Changing an antibody Fv against ThiS

The target is the sulfur carrier protein ThiS from Helicobacter: MQVRLNGKNISTQTTTLLHLLQEYKIDTKSIAVAINLEVIKRDKWDTHSLKEGDTIECLTFLGGG

The starting Fv, with its heavy (H:) and light (L:) chains each numbered sequentially, is: VH: EVKLEESGGGLVQAGGSMKLSCVASGFTFSDYTMNWVRQSPEKGLEWVAEILNKALGYATHYAESVKGRFSISRDDSRSTVYLQMNNLRAEDTGIYYCTRERDDGSSALAYWGQGTSVTVSS VL: DIVLTQSPASLAVSPGQRATISCRPSESDELIGFSPMNWFQQKPGQPPKLLIYATDDLASGVPARFTGSGSGTDFSLNIHPMEEDDIAMYFCQQQSYGSSTFGGGTKLEIK

All structures and shifts in binding described here are computed, and none has been checked by experiment.

Mutant 1. The starting design, our first reference, receives L:E30T, L:F34T and L:Y97E. L:E30 has no stable partner, L:F34 rests on target I26, and L:Y97 lies against target L5, K8 and Y24 (target residues carry no prefix). The combination is predicted to diminish binding, and no reliable complex emerges. Removing two aromatic rings plausibly costs packing, although no single change can be blamed.

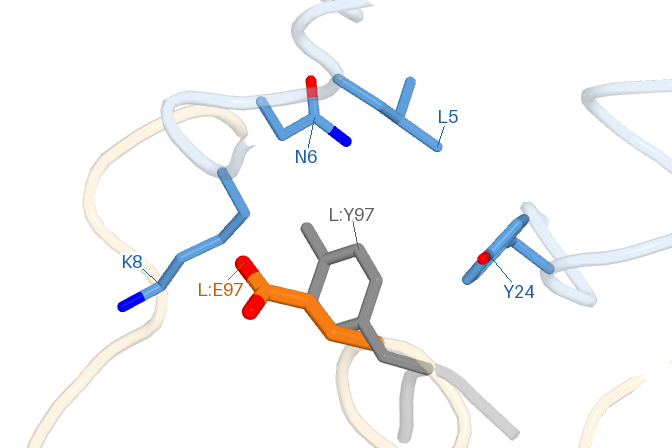
L:Y97E beside target L5, N6, K8 and Y24, with the old side chain gray, the new one orange and target residues blue. Throughout, dashed lines are the polar contacts of just the one model drawn; the text follows the consensus of the predictions, so the two can differ.

Mutant 2. L:S96V alters a CDR-L3 serine that makes no lasting contact with the target. Predicted binding stays about the same, and the reference is kept. Valine finds no partner either, which probably explains the indifference.

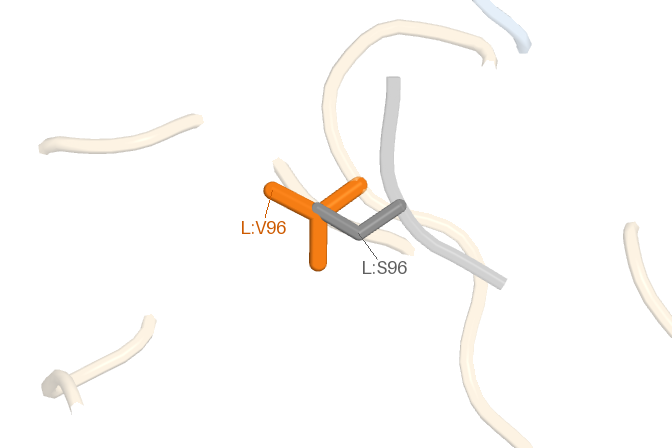
L:S96V, with no target residue near enough to draw.

Mutant 3. H:L56I reshapes a CDR-H2 leucine lying against H19, Q22 and E23 on a target helix. The calculation has no real preference, so leucine stays. Isoleucine keeps Q22 and E23 but lets go of H19, and L:F34 leaves I26. Neither lost contact seems decisive here.

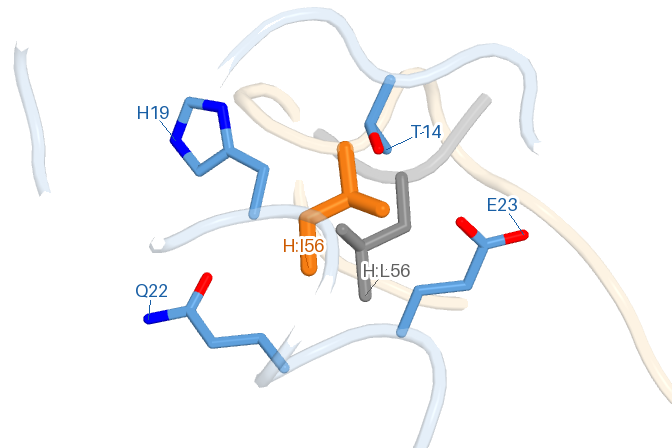
H:L56I with target T14, H19, Q22 and E23.

Mutant 4. L:G33S adds a small side chain where a CDR-L1 glycine grazes target T60. Expected affinity is essentially unchanged, and the change is set aside. Serine makes no persistent contact, but the Fv repositions, giving L:D29 a salt bridge with K8 and L:F34 a main-chain hydrogen bond with D27. Extra contacts in a model need not bring a net gain.

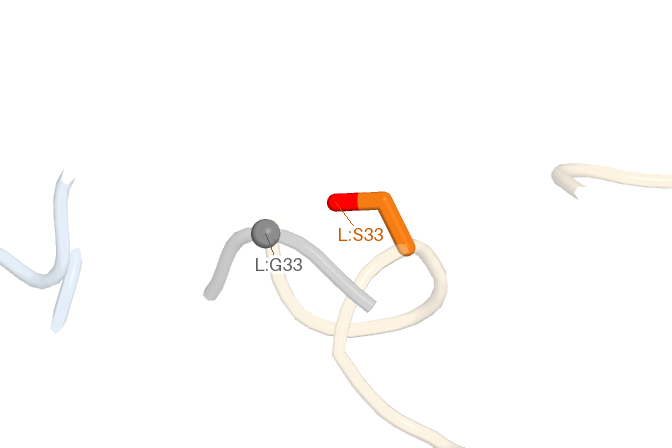
L:G33S, with the old binder laid onto the new pose and no target residue close enough to show.

Mutant 5. H:L56Q, L:L31Q and L:F34R make three hydrophobic positions polar. H:L56 covers target H19, Q22 and E23, L:L31 brushes N6, C58 and L59, and L:F34 meets I26. The modelled interaction is about as strong as before, so the reference stands. In a shifted pose, H:Q56 hydrogen-bonds to the H19 backbone, H:A55 settles against H19, L:Q31 skims K8 and L:R34 forms a salt bridge with D27. The polar contacts may simply offset the lost packing.

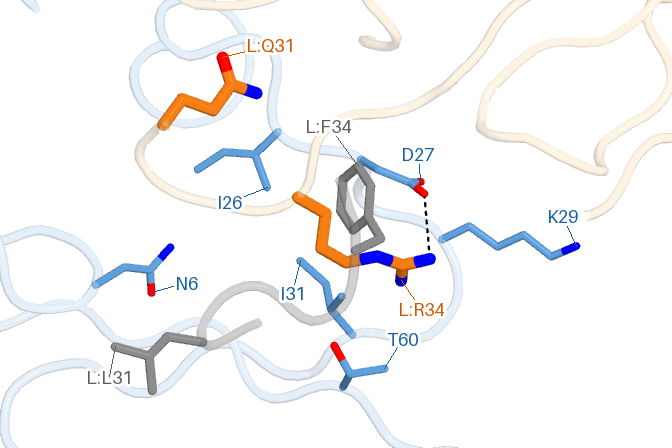
L:F34R and L:L31Q among target N6, I26, D27, K29, I31 and T60.

Mutant 6. H:L56R, L:E30H and L:F34N replace the leucine on the target helix, the unpartnered glutamate and the ring on I26. This set is disfavored by the calculation and is dropped. The Fv cannot be placed with confidence, so there are no new contacts to explain why.

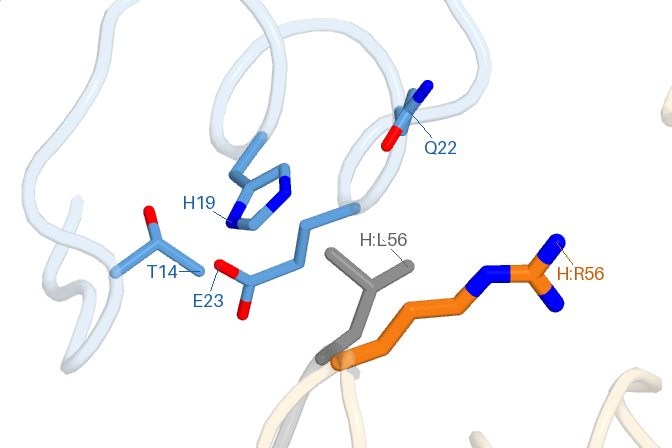
H:L56R, laid onto the earlier design's pose, near target T14, H19, Q22 and E23.

Mutant 7. H:L52Y exchanges a CDR-H2 leucine that leans on target E23. The change is expected to enhance affinity, and this mutant becomes the reference. Tyrosine lies against both E23 and K25 and hydrogen-bonds to the E23 backbone. As the pose adjusts, L:E30 gains a salt bridge with K8 and the L:S96 backbone bonds to K25. The likely advantage is that a flat ring can cover the aliphatic stems of charged residues while its hydroxyl reaches the main chain.

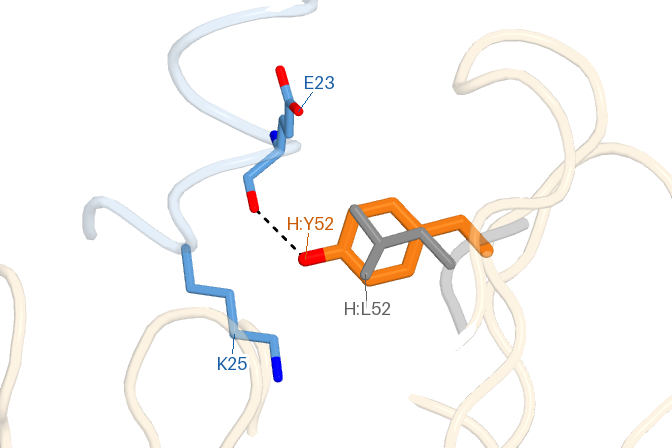
H:L52Y beside target E23 and K25.

Mutant 8. H:L56I, L:F34W and L:Y97L are made together. H:L56 sits on the target helix, L:F34 met I26 in the starting design, and L:Y97 now rests on E23 and Y24. The modelled interaction gets much weaker, and none of the changes is kept. No dependable pose is found. Because H:L56I alone was neutral earlier, suspicion falls on the light-chain changes, though the background now differs.

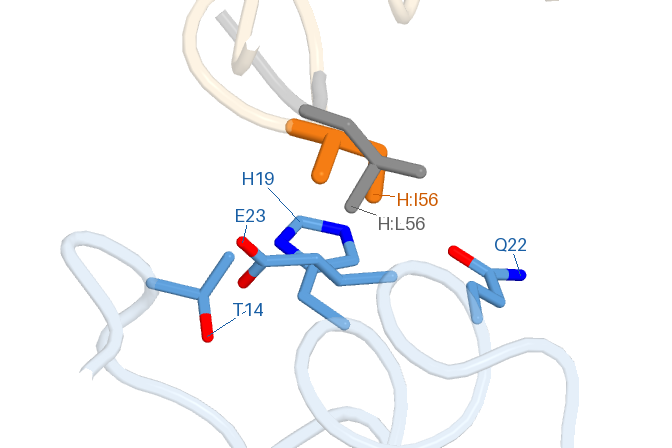
H:L56I near target T14, H19, Q22 and E23.

Mutant 9. H:Y52G removes the side chain that spans target E23 and K25 and bonds to the E23 backbone. The calculation strongly disfavors it, so tyrosine remains. Glycine holds nothing steadily, and contacts also vanish between H:L56 and Q22, L:E30 and K8, and L:S96 and K25. This suggests that the tyrosine helps seat both chains.

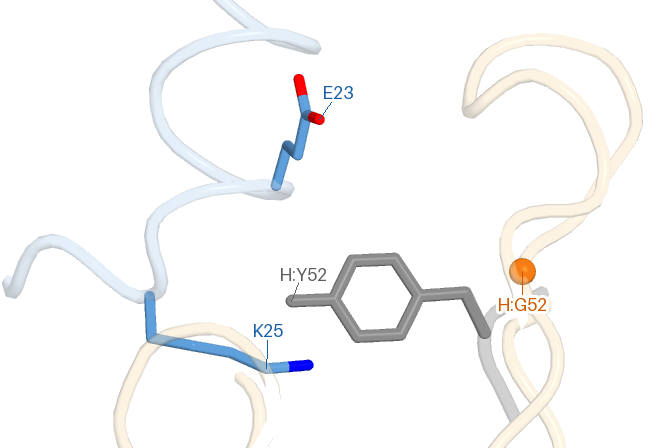
H:Y52G with target E23 and K25.

Mutant 10. H:Y52D puts a short acid in place of the same ring on target E23 and K25. Affinity is expected to fall sharply, and the reference is unchanged. The model gives no trustworthy complex, but aspartate presumably cannot reproduce the ring's packing and may be repelled by E23.

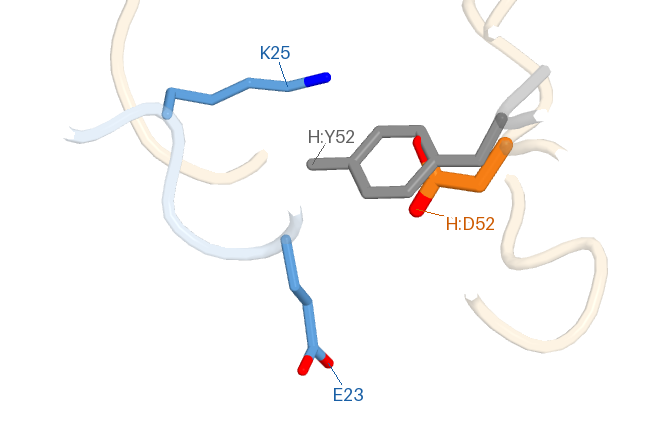
H:Y52D next to target E23 and K25.

Mutant 11. H:D103T removes a charge from a CDR-H3 position with no regular target contact. It is predicted to boost binding and joins H:Y52 in the new reference. Threonine itself only grazes Q22. Elsewhere, H:E101 gains a salt bridge with K25, H:G105 a main-chain hydrogen bond with T28, and L:I32 a contact with C58. Meanwhile H:S107 loses its packing on K25, L:S96 its bond to K25, and L:E30 its bridge to K8. The benefit therefore looks indirect, perhaps coming from a better-seated loop.

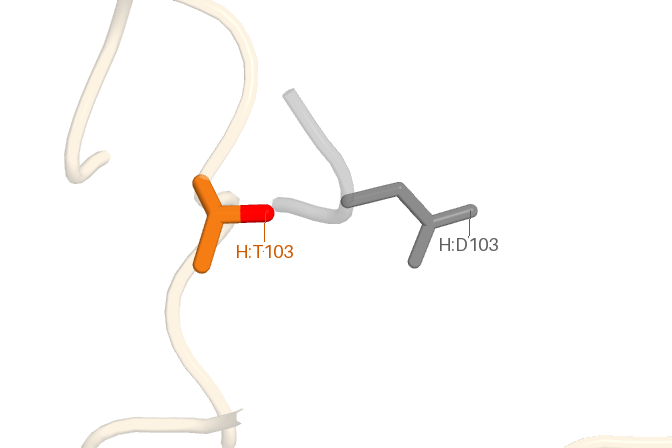
H:D103T, with the old binder laid onto the new pose and no target residue within drawing range.

Mutant 12. H:Y52W enlarges the ring that covers target E23 and K25 and bonds to the E23 backbone. A large loss of binding is predicted, and the change is rejected. Tryptophan still meets E23 but lacks the hydrogen bond and the K25 contact. L:Y97 gains a hydrogen bond to E23, while L:D56 loses its salt bridge with K29. Aromatic bulk alone is apparently insufficient.

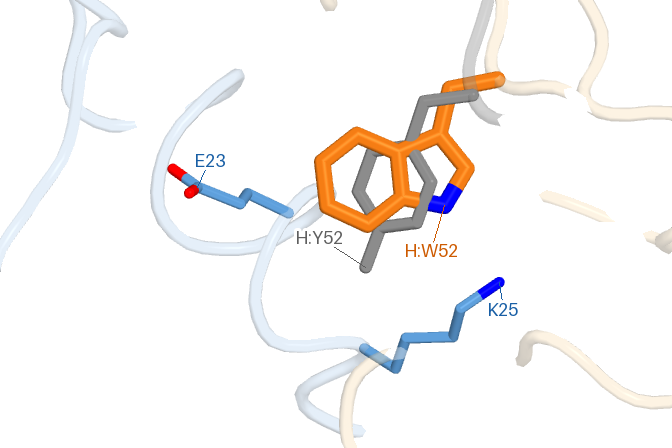
H:Y52W alongside target E23 and K25.

Mutant 13. L:Y97P replaces the CDR-L3 ring resting on target E23 and Y24. This is expected to reduce affinity, so tyrosine is retained. Proline contacts Y24 and K25 instead. It probably offers a less suitable surface, and it may also constrain the loop.

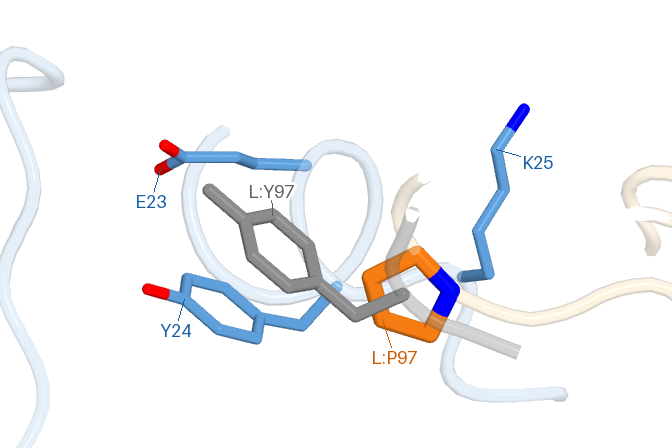
L:Y97P with target E23, Y24 and K25.

Mutant 14. H:G105H, L:P36K and L:Y97V alter three contacts: the glycine's backbone bond with target T28, the proline's packing on D27, and the tyrosine's on E23 and Y24. The modelled interaction gets weaker, and the reference holds. Histidine merely brushes L18 and I26 through T28, lysine has no stable partner, and valine keeps only Y24. The bridge from H:E101 to K25 and some CDR-L1 packing also disappear. New contacts elsewhere with K25 and N6 seemingly fail to compensate, but the three effects cannot be separated.

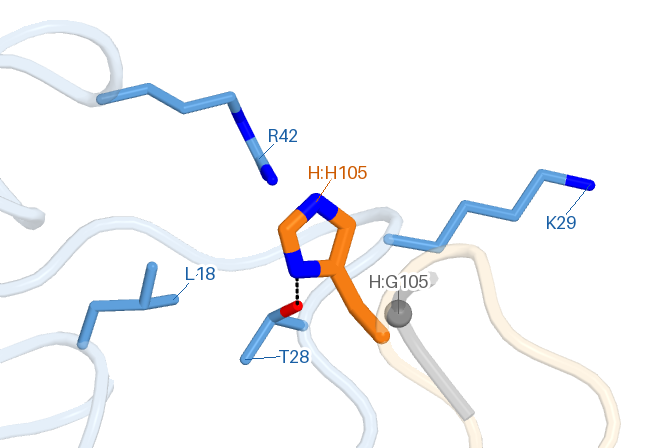
H:G105H among target L18, T28, K29 and R42.

Mutant 15. H:Y52F, H:S106Y and L:D57N change the tyrosine on target E23 and K25, a serine skimming D27, and an aspartate salt-bridged to K29. Together they are predicted to diminish binding greatly and are discarded. Phenylalanine preserves the packing without the hydrogen bond, and asparagine disengages from K29. H:Y106 does settle on D27, and H:G105 gains a hydrogen bond to T28. The missing hydroxyl and the missing charge are both plausible causes, but neither is tested alone.

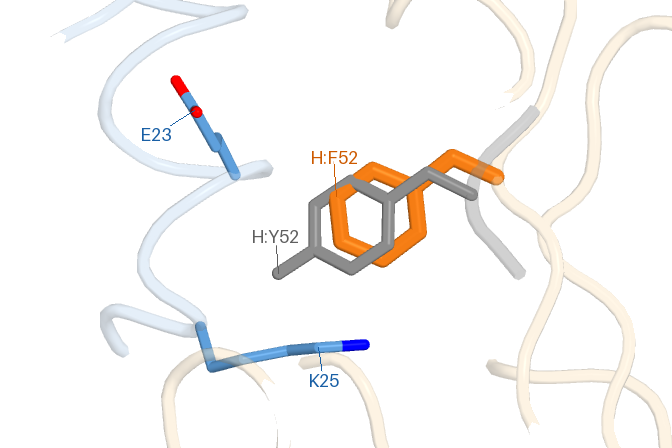
H:Y52F near target E23 and K25.

Mutant 16. L:E30P, L:L31W and L:S96V come together. In the reference, L:E30 is unpartnered, L:L31 lies on target L5, K8 and I26, and L:S96 lightly touches K25. The calculation favors this mutant, which becomes the reference. Tryptophan spreads across K8, I10 and Y24, proline and valine only graze K8 and K25 respectively, and L:I32 trades C58 for L5. The broad indole is the most tempting explanation, especially as L:S96V was neutral earlier, but proline could also help by stiffening CDR-L1.

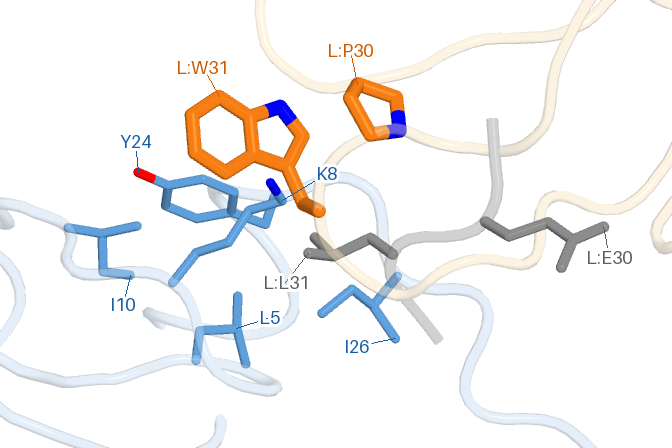
L:L31W and L:E30P with target L5, K8, I10, Y24 and I26.

The best design overall carries H:L52Y, H:D103T, L:E30P, L:L31W and L:S96V. It is predicted to bind far better than the start, with moderate confidence in its modelled interface. Its sequence is: VH: EVKLEESGGGLVQAGGSMKLSCVASGFTFSDYTMNWVRQSPEKGLEWVAEIYNKALGYATHYAESVKGRFSISRDDSRSTVYLQMNNLRAEDTGIYYCTRERTDGSSALAYWGQGTSVTVSS VL: DIVLTQSPASLAVSPGQRATISCRPSESDPWIGFSPMNWFQQKPGQPPKLLIYATDDLASGVPARFTGSGSGTDFSLNIHPMEEDDIAMYFCQQQVYGSSTFGGGTKLEIK

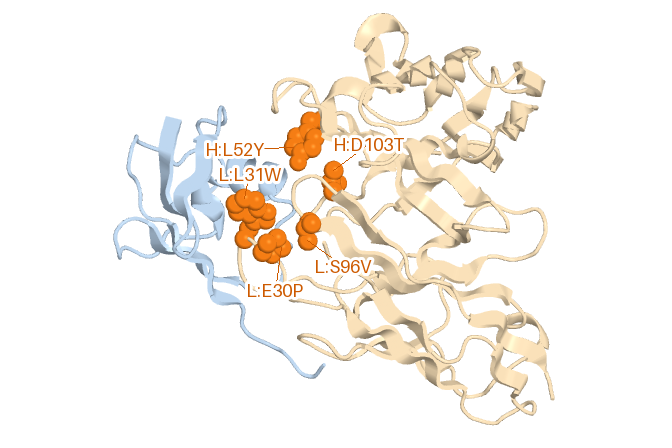
The whole final complex, with the target pale blue, the binder pale orange and side chains that differ from the start as orange spheres.

The predictions favor a binder that surrounds target E23, Y24 and K25. The clearest preference is for tyrosine at H:52, which combines packing with a bond to the E23 backbone. Around it, the acids H:E50 and H:E101 pair with K25, and the ring of L:Y97 covers E23 and Y24. Farther along the target, H:G105 bonds to the T28 backbone, L:P36 rests on D27, and the acids L:D56 and L:D57 meet K29, although these positions are not tested singly.

The calculation also prefers threonine to aspartate at H:103. It favors the CDR-L1 in which hydrophobic L:W31 and L:I32 cover the patch of L5, K8, I10, Y24 and I26. H:56 appears more tolerant, accepting isoleucine as well as leucine.

The predictions argue against glycine, aspartate or tryptophan at H:52 and proline at L:97. With less certainty, because these changes come in combinations, they also discourage removing the H:Y52 hydroxyl, neutralizing L:D57, enlarging H:G105 or otherwise giving up the ring at L:97.